Fitting a minibinder to a helical face of a Micrococcaceae dehydrogenase

A protein surface that mixes oily and polar groups poses an awkward problem: a binder has to cover the hydrocarbon without burying charges and amides that have no partner. This dehydrogenase from Micrococcaceae offered such a site, with aromatic and aliphatic side chains lying among acids and asparagines. All structures here were modelled, and every shift in binding came from computation, not experiment.

The target sequence: MGFFSRLRDQRAISRDLGQGVWRRAHDRFVRSLDRVFQVLEGIEDNDLYNEVVVRANELADLLPQVRQLCIDSQKLTPSEDEHIPQATSQVHRALTKSANDLATTAQVIAMMRMQAKDGEETNLKPVEHRAQIVKDDVSQAAKLLADVK

The 94-residue starting binder: MSEEDKLILKILDLMIKVFEKKKNKKARFYYERAKELRKDLKNGESNDEYRRLFRLFIKAFDYRYKYFPEDFESDKEEIKKLLKKIRKYLKKNK

Modelled complex:
Amino acid sequence: MGFFSRLRDQRAISRDLGQGVWRRAHDRFVRSLDRVFQVLEGIEDNDLYNEVVVRANELADLLPQVRQLCIDSQKLTPSEDEHIPQATSQVHRALTKSANDLATTAQVIAMMRMQAKDGEETNLKPVEHRAQIVKDDVSQAAKLLADVK
Amino acid sequence: MSEEDKLILKILDLMIKVFEKKKNKKARFYYERAKELRKDLKNGESNDEYRRLFRLFIKAFDYRYKYFPEDFESDKEEIKKLLKKIRKYLKKNK
């Protein structure tokens, strides 16, 4: 896919998200994902980076699905303000939760990075657990949307 | 040196060139990590684990550019060449 195709795709995605709650849910997930990569890029220890990057890449893989869920929800129940359509309110709740849990994942990585920098023992299980919660949140949003359709 | 290792080396050399003179923290991260991976490759440490770690690294870089292209705007043509090689490598070596 070429450079101009990506620019065209971004414009179409921007229009399809609307100016309401579905755009805000999408943008919140993107900002949380940015935070994950910012924290990842501050990991000085190569072995720790190599373990965490697995989870970061898995989380980045979710963005196309999150984006499409927001687009599909905007088509089904349009929003152009702060009001959440009743029919898809549980979809919106699950998507918002996914973005919040993603931000929590970034915070957990940042804490582990600080522990490693201080010479403390690090445990990857909290990062793995938080990342799985985000995946489950996105899967739940997909199930909820399919139920409304 | 295998054909895959030659392609890995080309990708790392180009990444190093793109970022060697940039001073922001993000560019320093990718520069330093690419240099370490190149050093390991030249020291003959190219095994399945090395290739797995290389794939993880360049996949993360590809996501970073794909989702946040503003962060790398200053060298569009060199980055375009780099991304083309990365994406070909990732398709072939899933």

The binder met the target mainly through its second and third helices. A script chose the edits, and each design was built on and compared with the best one so far, called the template.

The first design was R33H+Y50F+F68A. Binder R33 had lain against target N46 and Y49 and hydrogen-bonded to N50, binder F68 had covered target V30 and D34, and binder Y50 had no steady partner. Computed binding went down sharply. The binder shifted, its H33 kept only target Y49, and its A68 reached nothing. Losing contacts at both ends of the site probably loosened the fit.

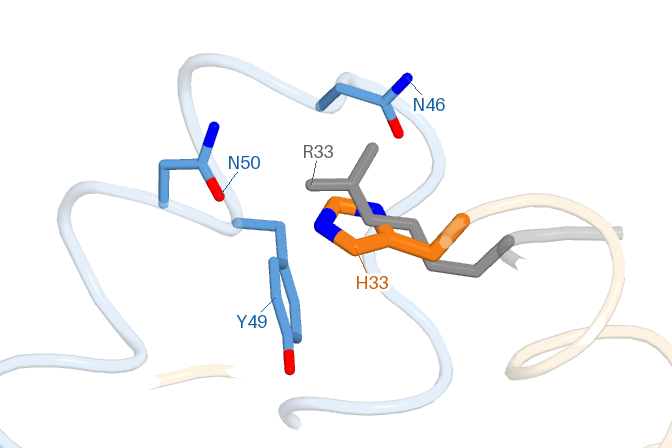
R33H beside target N46, Y49 and N50, with the old side chain gray, the new one orange and target residues blue. In every panel, a dashed line is a polar contact in that particular model; only those that persist from model to model count as bonds in the text.

K26H+R64L changed a lysine that grazed target E41 and an arginine that formed salt bridges with target D34 and E41 while resting on F37. This was expected to be a much weaker binder. No reliable pose emerged. Leucine cannot pair with either acid, which made it the likelier cause.

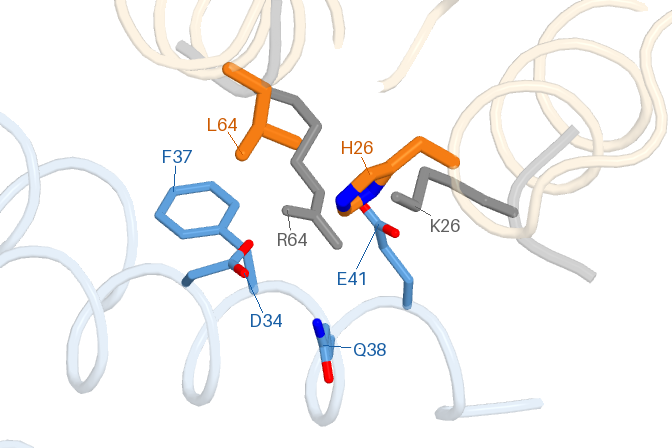
R64L and K26H with target D34, F37, Q38 and E41.

In R33H+Y63F, the histidine returned alongside an edit on the third helix. Binder Y63 had touched target F37, N57, A60 and D61, hydrogen-bonding to that aspartate. The pair was predicted to destabilize the complex severely. In a shifted pose, binder H33 had no steady contact and F63 held only target F37, so neither seemed to have found a good seat.

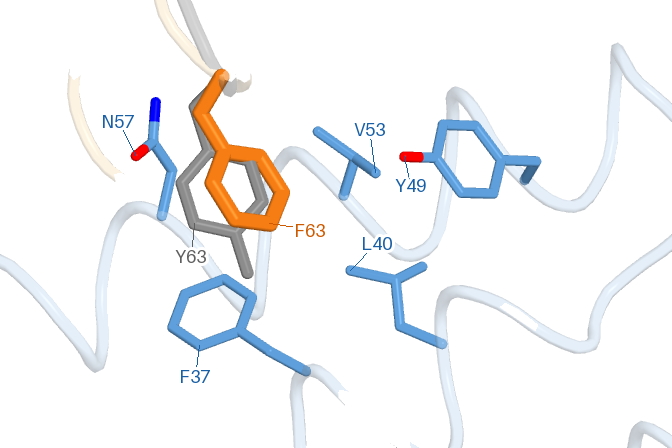
Y63F near target F37, Y49 and N57, with the old binder laid onto the new pose.

R33M+E36Y+Y67H replaced the same arginine, a glutamate hydrogen-bonded to target N46, and a tyrosine that lay on target L33, A60 and L63 and bonded to the A60 backbone. The result was far inferior by the score. With no trustworthy pose, the loss could not be traced to any one edit.

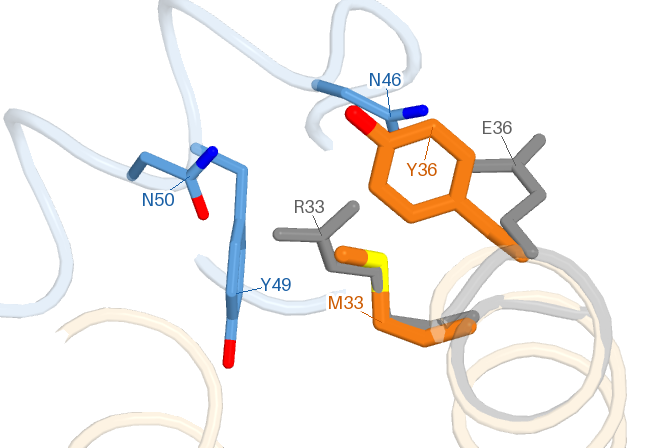
R33M and E36Y near target N46, Y49 and N50, with the variant laid onto the template's pose.

R33H+E36Y+Y63F altered both binder residues that met target N46, plus the tyrosine bonded to target D61. Computed binding went up, and this design became the template. Binder H33 hydrogen-bonded to target N46 and touched Y49, and binder Y36 leaned on N46. Binder F63 settled among target L33, F37, A60 and L63, an oily patch suited to a ring with no hydroxyl, while binder Y67 gave up target L33 and A60. Only E36Y separated this from R33H+Y63F, so the tyrosine made the difference in this setting, perhaps by steadying the second helix.

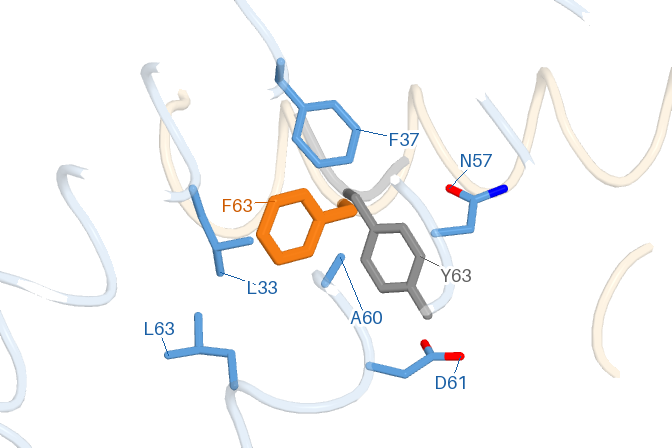
Y63F among target L33, F37, N57, A60, D61 and L63.

K66F+Y67H came next. Binder K66 had just brushed target R6, and binder Y67 now rested on target L63. The edits were predicted to be very harmful. Binder F66 gained contact with target R6, but H67 only skimmed target V30, L63 and R67. A smaller, more polar ring probably covered the leucine poorly.

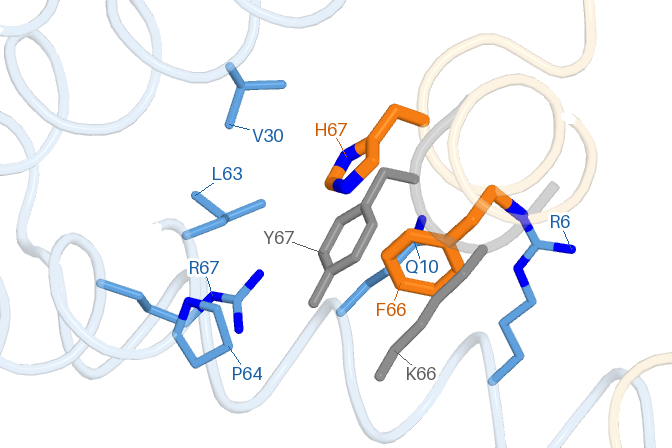
Y67H and K66F with target R6, V30, L63 and R67.

L53P+F57Y+K59Q changed a leucine against target N50, a phenylalanine against target Y49, and a lysine that crossed target N57 to form a salt bridge with D61. The design was inferior by the score. Binder P53 and Y57 hardly reached their partners, and Q59 traded the salt bridge for a hydrogen bond to target N57. Proline may also have strained the helix.

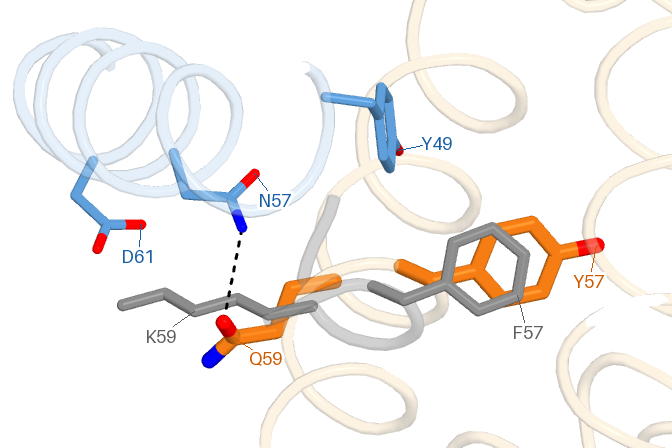
K59Q and F57Y with target Y49, N57 and D61.

L56Q+Y67G replaced a leucine that sat on target V53 and V54, with a backbone hydrogen bond to N57, and the tyrosine over target L63. Computed binding fell steeply. Binder Q56 added a hydrogen bond to target N57, but G67 touched nothing, the pose moved, and binder F63, R64 and F68 each lost a contact. Glycine, which offers no side chain and favors helices poorly, was the likelier problem.

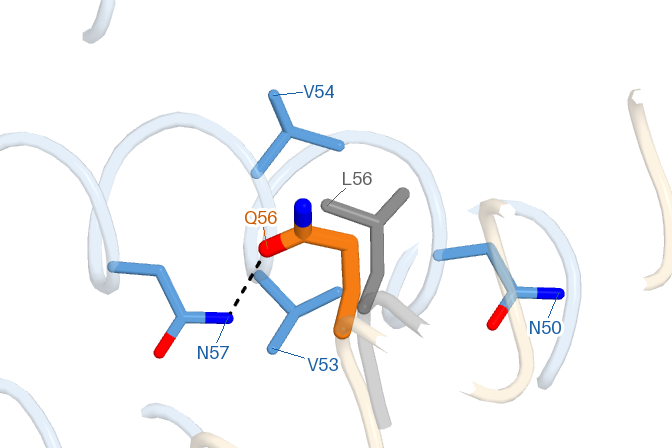
L56Q with target N50, V53, V54 and N57.

In F29E+Y36Q+R52V, the outgoing phenylalanine had lain on target E41 and Y49, the tyrosine on target N46, and the arginine had grazed target V54. A far weaker binder was expected. The model found no dependable pose. Two rings were gone, and the new glutamate may have been repelled by target E41.

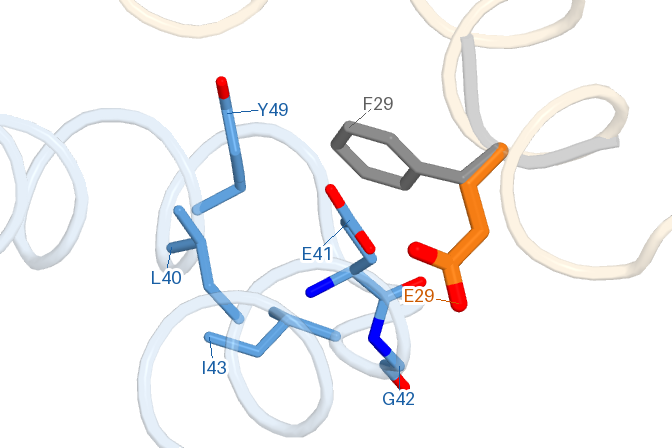
F29E near target L40, E41 and Y49, with the variant laid onto the template's pose.

Y30A+K59R edited the partners of two acids: binder Y30 had touched and hydrogen-bonded to target E41, and binder K59 had paired with target D61. This was predicted to destabilize the complex greatly. Binder R59 preserved the lysine's contacts, whereas A30 made none, pointing to the missing tyrosine.

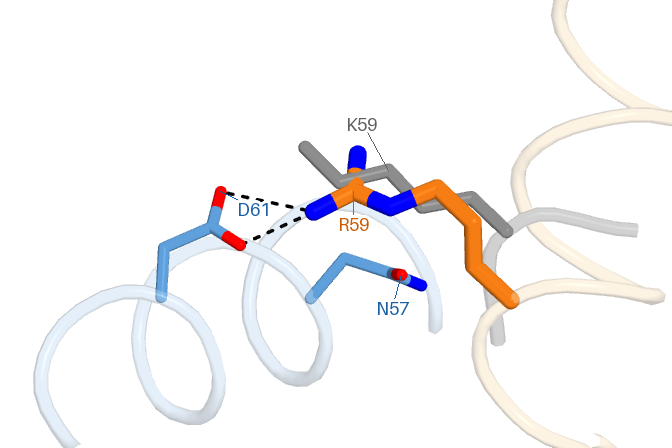
K59R with target N57 and D61.

L53N+K59R combined that lysine edit with a change to the leucine against target N50. The pair was predicted to be harmless, leaving computed binding about level and the template unchanged. Binder N53 still met target N50, and R59 kept the salt bridge. Arginine thus seemed an adequate substitute, strengthening the case against Y30A.

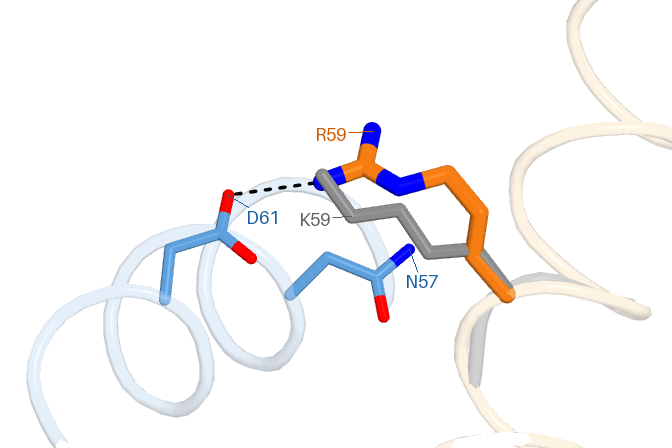
K59R beside target N57 and D61.

K59A+R64L replaced the binder's partners for target D61 and for target D34 and E41. Computed binding dropped a long way. No convincing pose remained, plausibly because these acids had lost their positive counterparts.

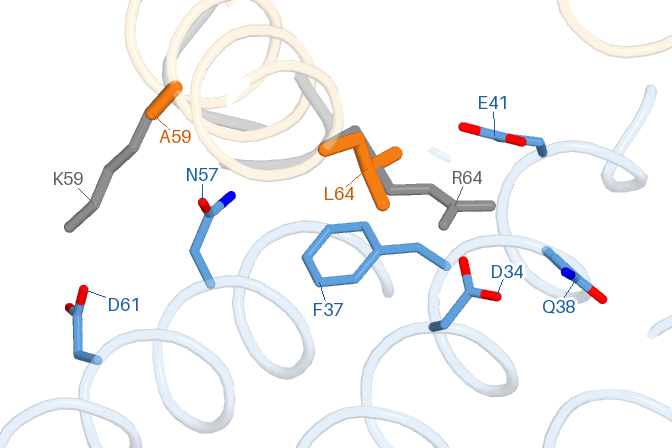
R64L and K59A with target D34, F37, E41 and D61.

R64H+Y65F changed the arginine spanning target D34 and E41 and a neighboring tyrosine with no steady contact. The combination was predicted to be strongly harmful. Binder H64 managed a hydrogen bond to target E41, and F65 reached target F3 and R6. Histidine, shorter and mostly uncharged, apparently could not replace the salt bridges.

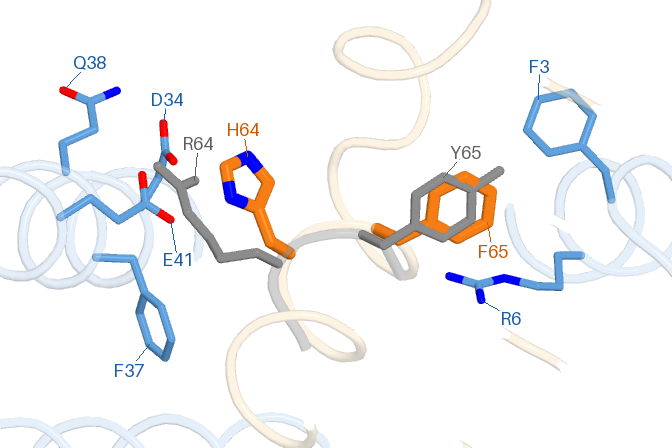
R64H and Y65F with target F3, R6, D34, F37 and E41.

K26N+L56W+Y65W altered the lysine near target E41, the leucine on target V53 and V54, and that same uninvolved tyrosine. It proved far inferior by the score. The binder adopted a different pose, with its W56 against target R35 and Q38. Tryptophan may have been too bulky for the original spot.

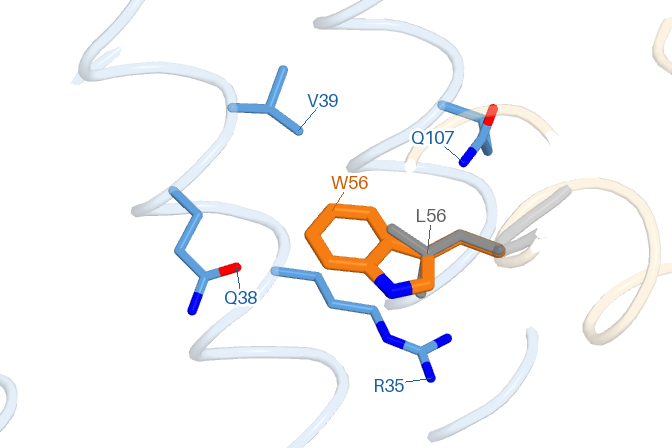
L56W near target R35, Q38 and V39, with the old binder laid onto the new pose.

F57E+A60Y+Y65Q replaced the ring on target Y49, a binder alanine lying close to target F37, Y49, V53 and N57, and again binder Y65. This was expected to be a much weaker binder. No pose was credible. The edits likely put a charge against an aromatic surface and a large ring into a tight space.

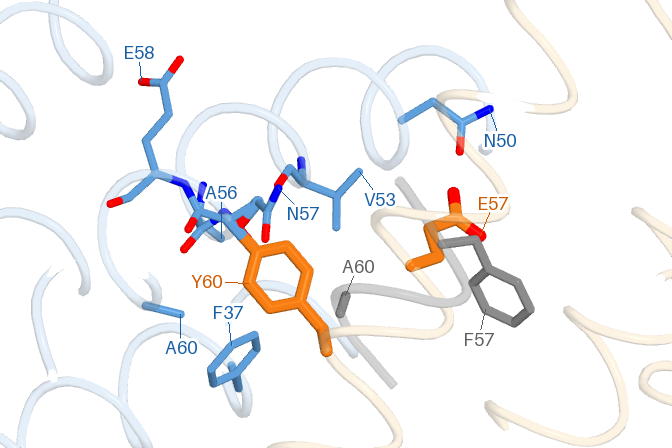
A60Y and F57E with target F37, N50, V53 and N57.

L53N+L56Q changed two leucines, one against target N50 and the other on target V53 and V54. The pair was predicted to stabilize the complex and became the template. Binder N53 stayed on target N50. Binder Q56 let go of target V53 but kept V54 and the backbone bond, adding a hydrogen bond to N57. Amides plausibly suited this asparagine-rich stretch, and here binder Y67 remained in place, unlike in L56Q+Y67G. Neither edit was tested alone.

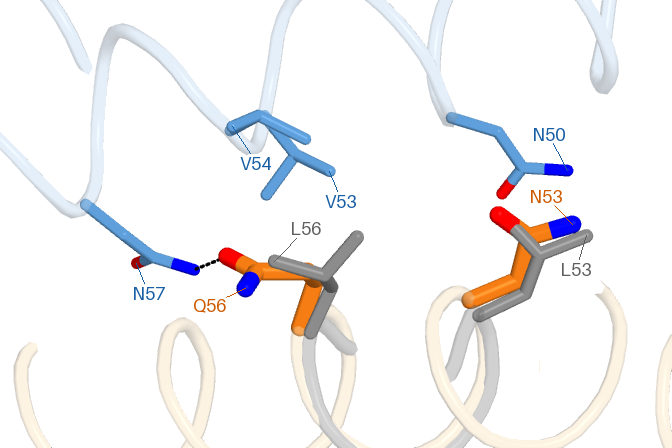
L56Q and L53N with target N50, V53, V54 and N57.

That design was the best overall. It carried R33H+E36Y+L53N+L56Q+Y63F, had a confidently modelled interface, and was expected to be a stronger binder than the start.

Its sequence: MSEEDKLILKILDLMIKVFEKKKNKKARFYYEHAKYLRKDLKNGESNDEYRRNFRQFIKAFDFRYKYFPEDFESDKEEIKKLLKKIRKYLKKNK

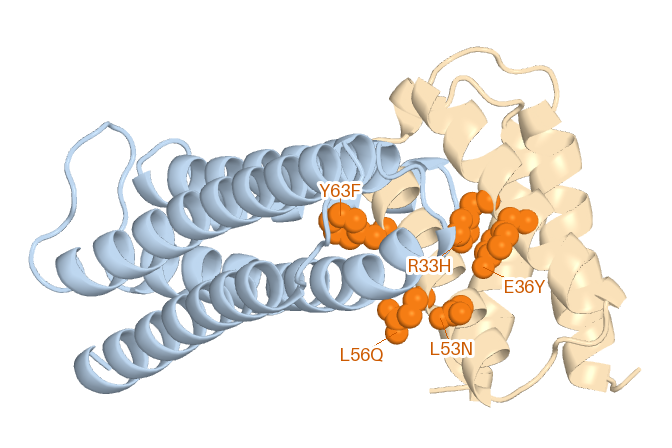
The whole final complex, with the target pale blue, the binder pale orange and side chains that differ from the start as orange spheres.

The predictions favored a binder that answered each part of this target in kind. For the target's acids, that meant arginine at binder position 64 between D34 and E41, tyrosine at 30 bonded to E41, and lysine or arginine at 59 facing D61. For the target's nonpolar surfaces, it meant rings at binder positions 29 and 57 on Y49, 63 among L33, F37, A60 and L63, 67 on L63, and 68 on V30. The target's asparagines were well served by binder H33 and Y36 at N46, N53 at N50 and Q56 at N57, with H33 and F63 favored only in the company of Y36.

Since edits came in groups, the warnings are inferences. The predictions argued against removing the positive charges, shrinking those rings or swapping them for acids, enlarging binder positions 56 and 60 to aromatics, and putting proline or glycine in the third helix.